# A minibinder for a Hypocreales altered inheritance of mitochondria protein-like protein

A lone tryptophan, set beside a histidine in the loop between a helix and a strand, marked the site on the target, an altered inheritance of mitochondria protein-like protein from Hypocreales. All structures and outcomes described here were computed, not measured in an assay.

Target sequence: MRRFYSSDAESSMSPTESEIASSLSSHDALRPISSVLVKDVSGGCGSMYAIDVASAQFKGKGLLAQQRLVTKALGDRVKEWHGVQIRTSVPEDA

Starting minibinder, 75 residues: QHNHNYTEKMKNYPPETPEQFKADEILKELHYRFLFAKSKKETKKLYKKAKKIAKKYDVYKVFIMIEEDYERLQQ

Computed backbone of the complex, before any changes:
Amino acid sequence: MRRFYSSDAESSMSPTESEIASSLSSHDALRPISSVLVKDVSGGCGSMYAIDVASAQFKGKGLLAQQRLVTKALGDRVKEWHGVQIRTSVPEDA
Amino acid sequence: QHNHNYTEKMKNYPPETPEQFKADEILKELHYRFLFAKSKKETKKLYKKAKKIAKKYDVYKVFIMIEEDYERLQQ
């Protein structure tokens, strides 16, 4: 019953997921970031990720341009991965 | 809905044959190009090529990531 609580989902990112999220949060092309979530979707192998980013810098840009800001900020690490899914959003208060 | 489609499409992952392994490597390259494509026309071309390869070799994990992003870009 109490295991149904989902209050700590965001705090359960692994060290690698957190490092990627910190790198994105500090990147000049994306900051200030309202939220970032990085999830290893390769079963722990570190080769496939799902990434959600909410940034005020996306305001006024089309979805393709928003996603390309994220892939540019990820840079060379994308080459090491087998895949990544990127979702972007404009924060409600931007 | 996306769960049942995802489960069926994952039956040949990780790749088991040399042909499936090669197809998976091509899909990863197409995904890389998709992530840096600068136009919706280019994303559509890459999506269609990835779809053909995934269907031919029945190896879908990377293609599903491309398809979900491509569908979002259509909005």
């Amino acid at each position: 019953m109490r295991r149904f609580y989902s209050s700590d989902a965001e705090s359960s990112m692994s060290p690698t997921e957190s490092e990627i999220a910190s790198s994105l949060s500090s990147h000049d092309a994306l900051r200030p970031i309202s939220s970032v979530l990085v999830k290893d979707v390769s079963g722990g192998c570190g080769s496939m990720y799902a990434i959600d980013v909410a940034s005020a810098q996306f305001k006024g840009k089309g979805l393709l341009a928003q996603q390309r800001l994220v892939t540019k900020a990820l840079g060379d690490r994308v080459k090491e991965w087998h895949g990544v899914q990127i979702r972007t959003s404009v924060p409600e208060d931007a | 809905q996306h769960n049942h489609n995802y489960t069926e499409k994952m039956k040949n992952y990780p790749p088991e044959t040399p042909e499936q392994f090669k197809a998976d490597e091509i899909l990863k390259e197409l995904h890389y190009r998709f992530l840096f494509a600068k136009s919706k026309k280019e994303t559509k071309k890459l999506y269609k090529k990835a779809k053909k390869i995934a269907k031919k070799y029945d190896v879908y994990k990377v293609f599903i990531m491309i398809e979900e992003d491509y569908e979002r870009l259509q909005q």

Each variant carried one replacement in the incumbent, the best binder up to that point, and was compared with it.

1. The D69N variant's predicted affinity for the target increased greatly. The starting design could not be placed reliably on the target, but Asn69, in the binder's third helix, hydrogen-bonded to the backbone of target strand residues Val84 and Ile86, and its own backbone bonded to target Gln67. An amide can both donate and accept hydrogen bonds, which probably suited the strand edge better than a carboxylate that only accepts. This variant became the incumbent.

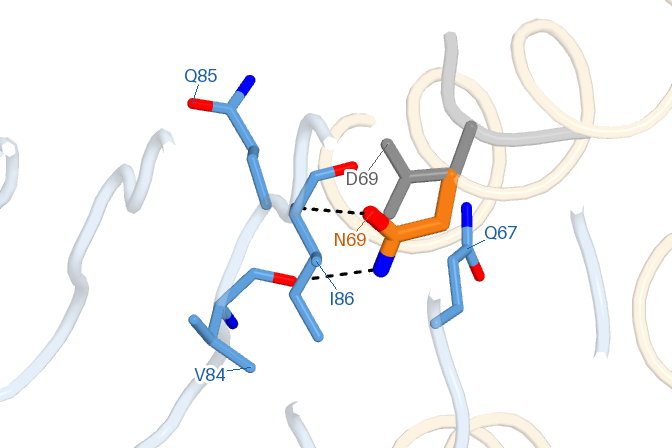
D69N is shown with the old side chain in gray, the new one in orange, and target Gln67, Val84, Gln85 and Ile86 in blue. In every panel, a dashed line is a polar contact in that particular model; the text follows the consensus of the predictions, so the two can differ.

2. The model estimated that M65G diminished binding. Met65, one turn from Asn69 in the binder, had lain against target Met48, Gly83, Val84 and Gln85, whereas glycine only grazed Val84. The lost packing, perhaps with glycine's poor helix propensity, was the likely cost. Methionine stayed.

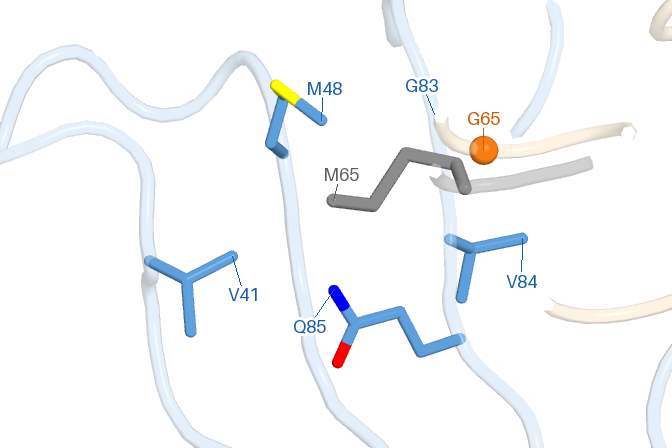
M65G is shown with target Val41, Met48, Gly83, Val84 and Gln85.

3. When N69Q was modelled, it appeared to impair binding. Glutamine hydrogen-bonded to target Gln67 and rested against Gln67 and Ile86, but of asparagine's two bonds to the target backbone it kept only that to Ile86. The extra methylene probably put the amide out of register with Val84. Asparagine was retained.

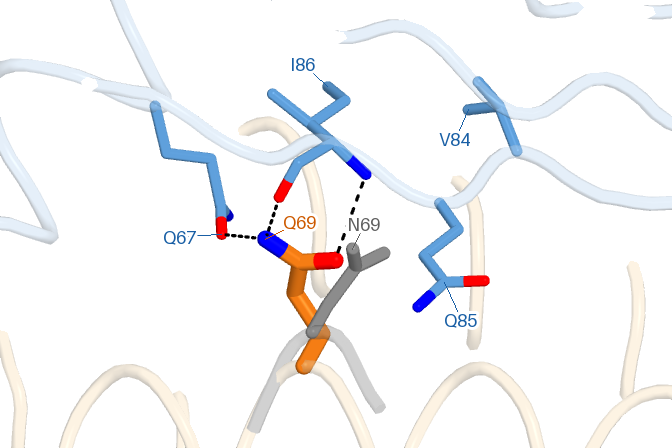
N69Q is shown with target Gln67, Val84, Gln85 and Ile86.

4. The binder was altered by M65L, and its predicted grip loosened. Leucine still met target Met48 and Gly83 but no longer reached Val84 or Gln85. Hydrophobicity alone seemed insufficient: like the glycine result, this suggested a need for the long, flexible chain of methionine, which was kept.

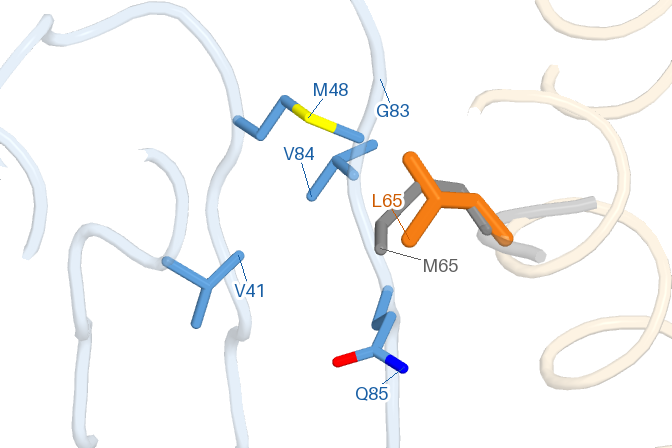
M65L is shown with target Val41, Met48, Gly83, Val84 and Gln85.

5. The S39Y variant's computed affinity was far lower than the incumbent's. Serine and tyrosine alike, in this binder loop, only brushed target Leu64, so local contacts did not explain the drop. Elsewhere, binder Arg72 gained a hydrogen bond to the backbone of target Thr88, while binder Asn69 and Leu73 lost contacts with target Gln67. The bulky ring may have shifted the binder's seating, and serine remained.

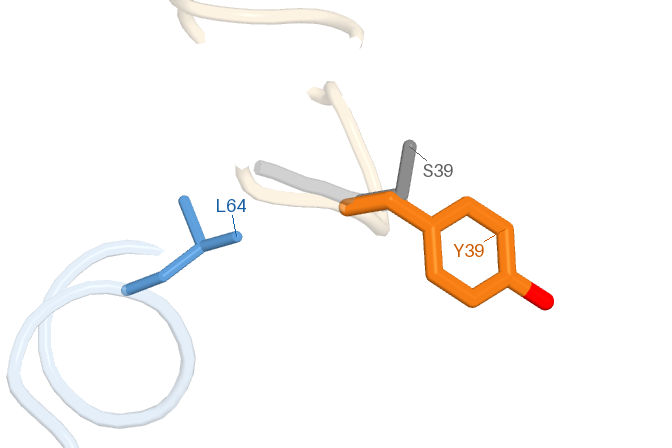
S39Y is shown with target Leu64.

6. With R72K, the binder was predicted to bind less avidly. At this third-helix position, both arginine and lysine lay against target Arg87, placing two positive charges close together. The contacts did not distinguish them, although arginine's flat guanidinium group may stack better on another arginine. Lysine was not adopted.

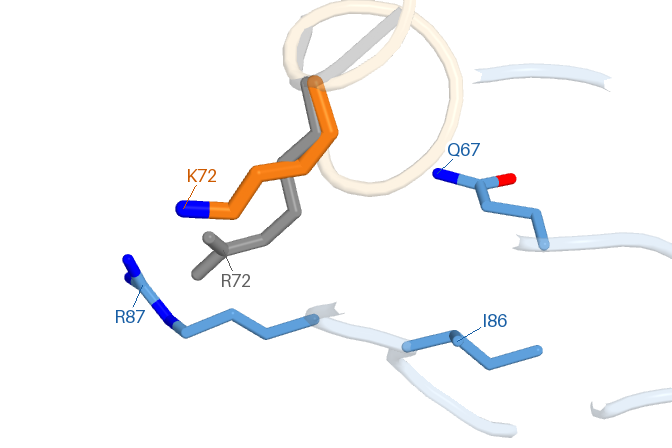
R72K is shown with target Gln67, Ile86 and Arg87.

7. The K28I variant's predicted affinity increased. Lys28, in the binder's first helix, had both hydrogen-bonded to and leaned on His82 in the target loop, and isoleucine kept only the packing. The bond thus seemed dispensable, perhaps because a compact nonpolar group could cover the histidine without the cost of desolvating a charge. The incumbent now carried D69N/K28I.

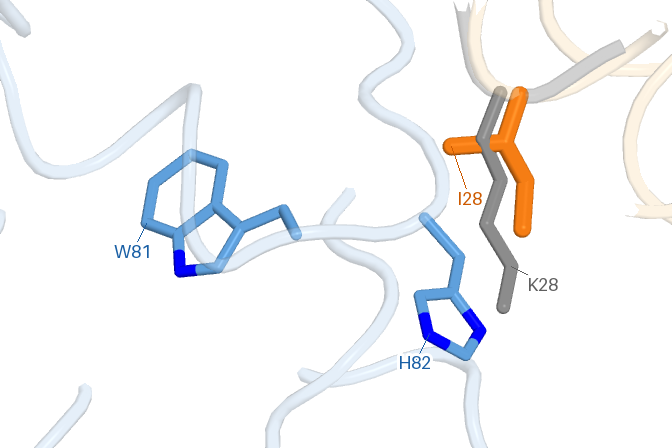
K28I is shown with target Trp81 and His82.

8. By the model's estimate, A37R sharply diminished binding. This binder loop residue kept its backbone hydrogen bond to target Arg68, and arginine added packing with target Leu64 and a bond to Gln67. Binder Met65 and Asn69 also gained contact with target Val41 and Gln85, respectively, but the backbone of binder Leu35 lost its bond to target Thr71. Making room for arginine may have displaced the end of the first helix, outweighing the gains. Alanine stayed.

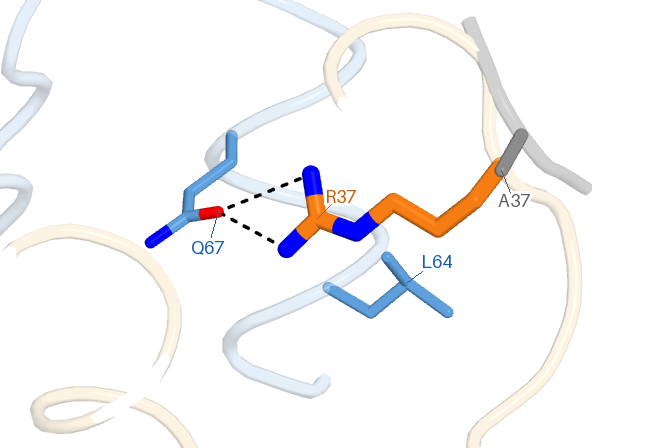
A37R is shown with target Leu64 and Gln67.

9. As modelled, K40S appeared to leave binding essentially unaffected. In the binder's second helix, lysine and serine each made only glancing contact with target Leu64, consistent with a peripheral position. The incumbent was unchanged.

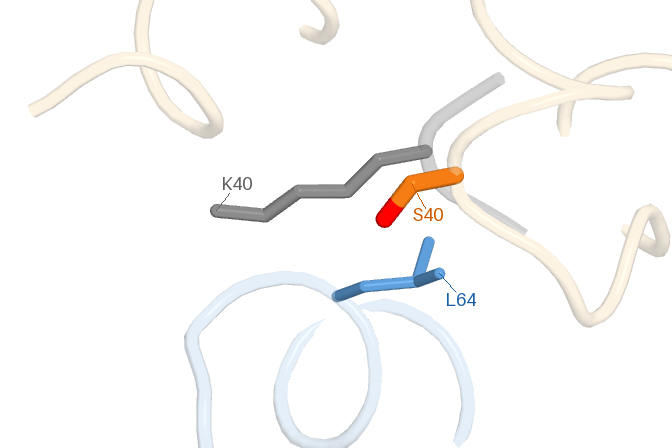
K40S is shown with target Leu64.

10. Altering the binder by L35V kept its predicted grip about as it was. Leu35, in the first helix, had nestled against target Val78 and Val84. The shorter valine lay against target Thr71 instead, preserving the bond from its own backbone to Thr71 and adding one to Arg68. These changes may have cancelled out, and leucine was retained.

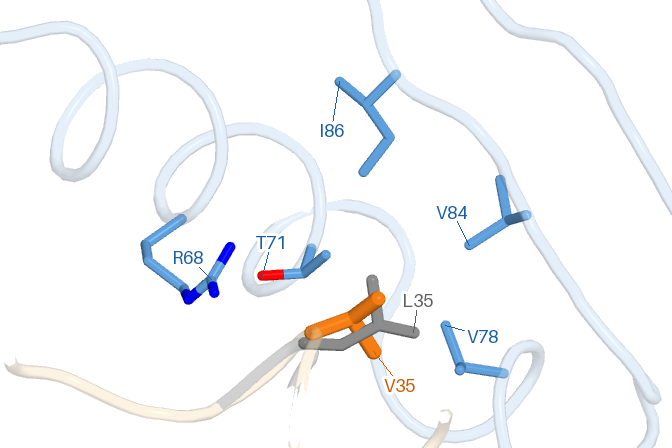
L35V is shown with target Arg68, Thr71, Val78, Val84 and Ile86.

11. Compared with the incumbent's, the I28F variant's modelled affinity was much lower. Phenylalanine kept isoleucine's contact with target His82 and also reached Trp81, so no lost contact accounted for the decline. Possibly the rigid ring was too bulky to settle comfortably against this loop. Isoleucine remained.

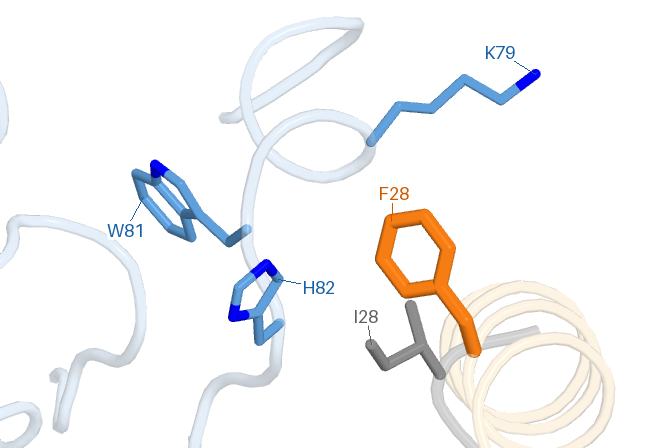
I28F is shown with target Lys79, Trp81 and His82.

12. With V62P, the binder was expected to bind less avidly. Val62, in the third helix, had only skimmed target Met48 and His82, and proline kept just the faint His82 contact. Since proline lacks a backbone amide hydrogen, disturbance of the helix seemed a likelier cause than this small loss. Valine was kept.

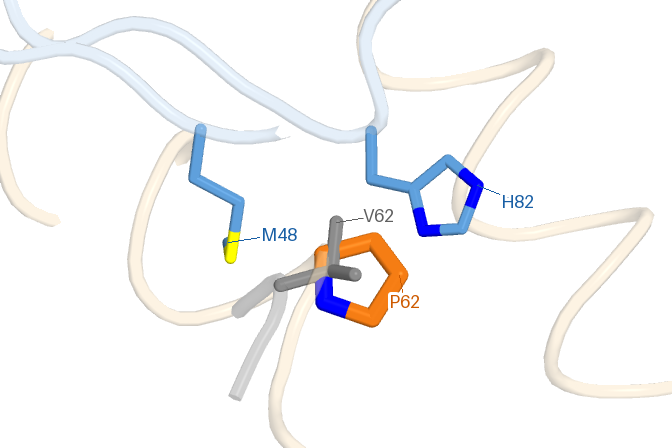
V62P is shown with target Met48 and His82.

13. The N69D variant's predicted affinity decreased greatly. Restoring the starting aspartate removed the hydrogen bonds to target Gln67, Val84 and Ile86, leaving only packing against Gln85. This supported the inference that the strand edge called for a donor as well as an acceptor. Asparagine stayed.

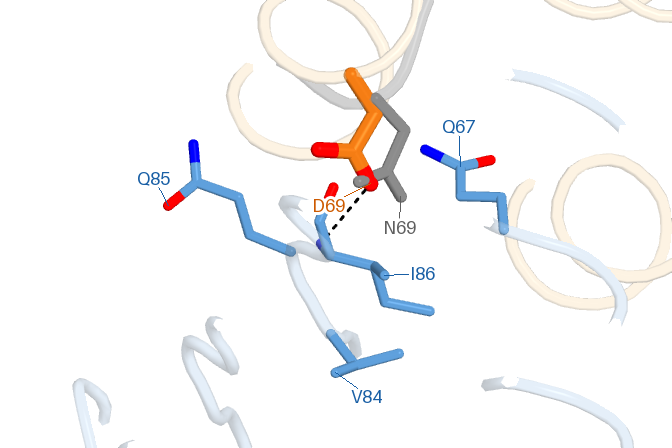
N69D is shown with target Gln67, Val84, Gln85 and Ile86.

14. The model estimated that I28Y diminished binding. Tyrosine touched target His82, as isoleucine had, and added a hydrogen bond to it, but binder His31 lost its packing against target Val84. Both aromatic replacements had thus fallen short of isoleucine, as had both residues that bonded to His82, suggesting that compact fit mattered most. The incumbent stood.

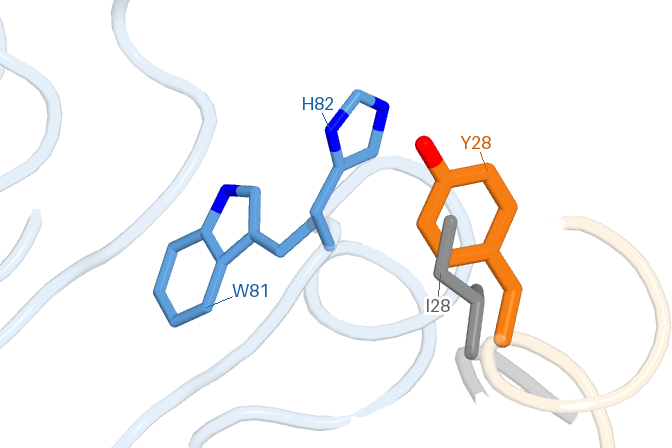
I28Y is shown with target Trp81 and His82.

15. When L35E was modelled, it appeared to impair binding severely. Glutamate formed a salt bridge with target Arg68, bonded through its backbone to Arg68 and Thr71, and lay against Thr71 and Val84, but gave up leucine's contact with Val78. Binder His31 gained contact with target His82, while binder Glu68 lost its packing with target Gln85 and binder Asn69 its bond to target Gln67. Partly burying a charge where leucine and valine had both served probably cost more than the salt bridge repaid. Leucine remained.

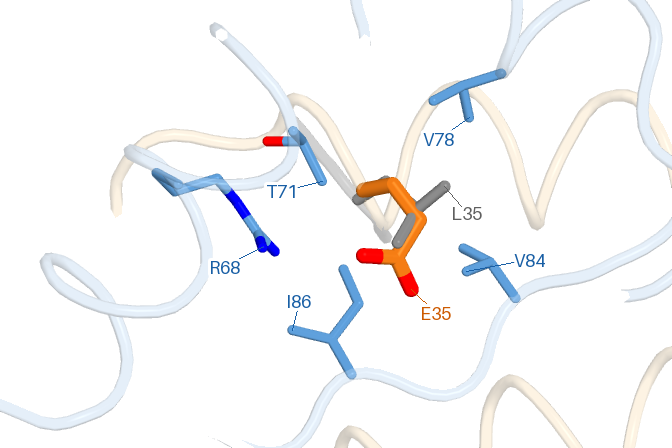
L35E is shown with target Arg68, Thr71, Val78, Val84 and Ile86.

16. The binder was altered by R72F, and its predicted grip tightened. Phenylalanine still lay against target Arg87, now without the like charge of arginine or lysine, and also reached Leu63 and Thr88. Relief of repulsion and broader packing, possibly with a cation–π attraction, seemed to outweigh the loss of binder Asn69's backbone bond to target Gln67. The replacement was kept.

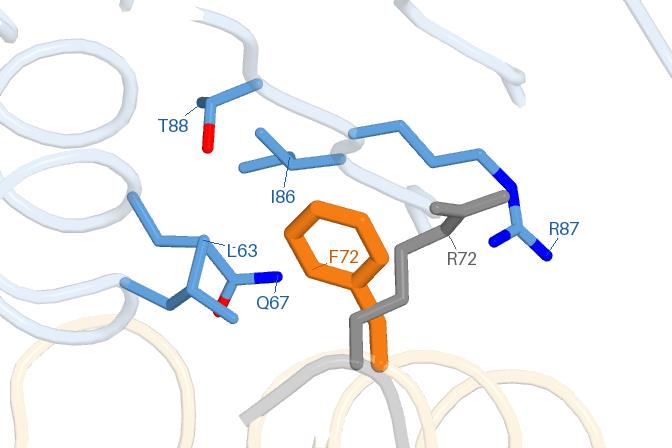
R72F is shown with target Leu63, Gln67, Ile86, Arg87 and Thr88.

The best design overall was K28I/D69N/R72F, which had a confidently modelled interface and was predicted to bind far better than the start.

Final sequence: QHNHNYTEKMKNYPPETPEQFKADEILIELHYRFLFAKSKKETKKLYKKAKKIAKKYDVYKVFIMIEENYEFLQQ

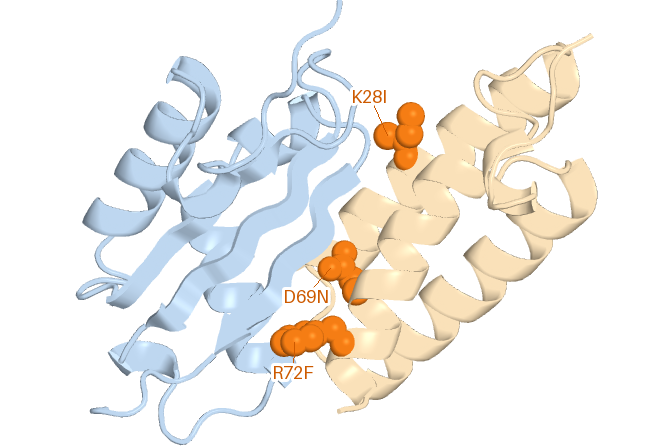
The final complex is shown with the target in pale blue, the binder in pale orange and the K28I/D69N/R72F side chains as orange spheres.

The predictions favored a binder that engaged the target's Gly83–Thr88 strand through its third helix. Binder position 69 needed a short amide, asparagine, to pair with the backbone of target Val84 and Ile86. On either side, the preferred residues were a long, flexible methionine at 65, spanning target Met48 and the strand, and an uncharged aromatic ring at 72, against target Leu63, Arg87 and Thr88.

In the binder's first helix, the predictions favored aliphatic side chains: isoleucine at 28 beside target His82, and leucine or valine at 35. Binder His31 added a hydrogen bond to the backbone of target Val84, while the backbone of binder Phe34, Leu35 and Ala37 held target Arg68, with Leu35 also bonding to Thr71.

They disfavored carboxylates at binder positions 35 and 69, a longer amide at 69, positive charge at 72, lysine or aromatic rings at 28, shorter side chains at 65, proline at 62, and bulky residues at loop positions 37 and 39. An added hydrogen bond or salt bridge did not improve predicted binding when existing contacts were lost along with it.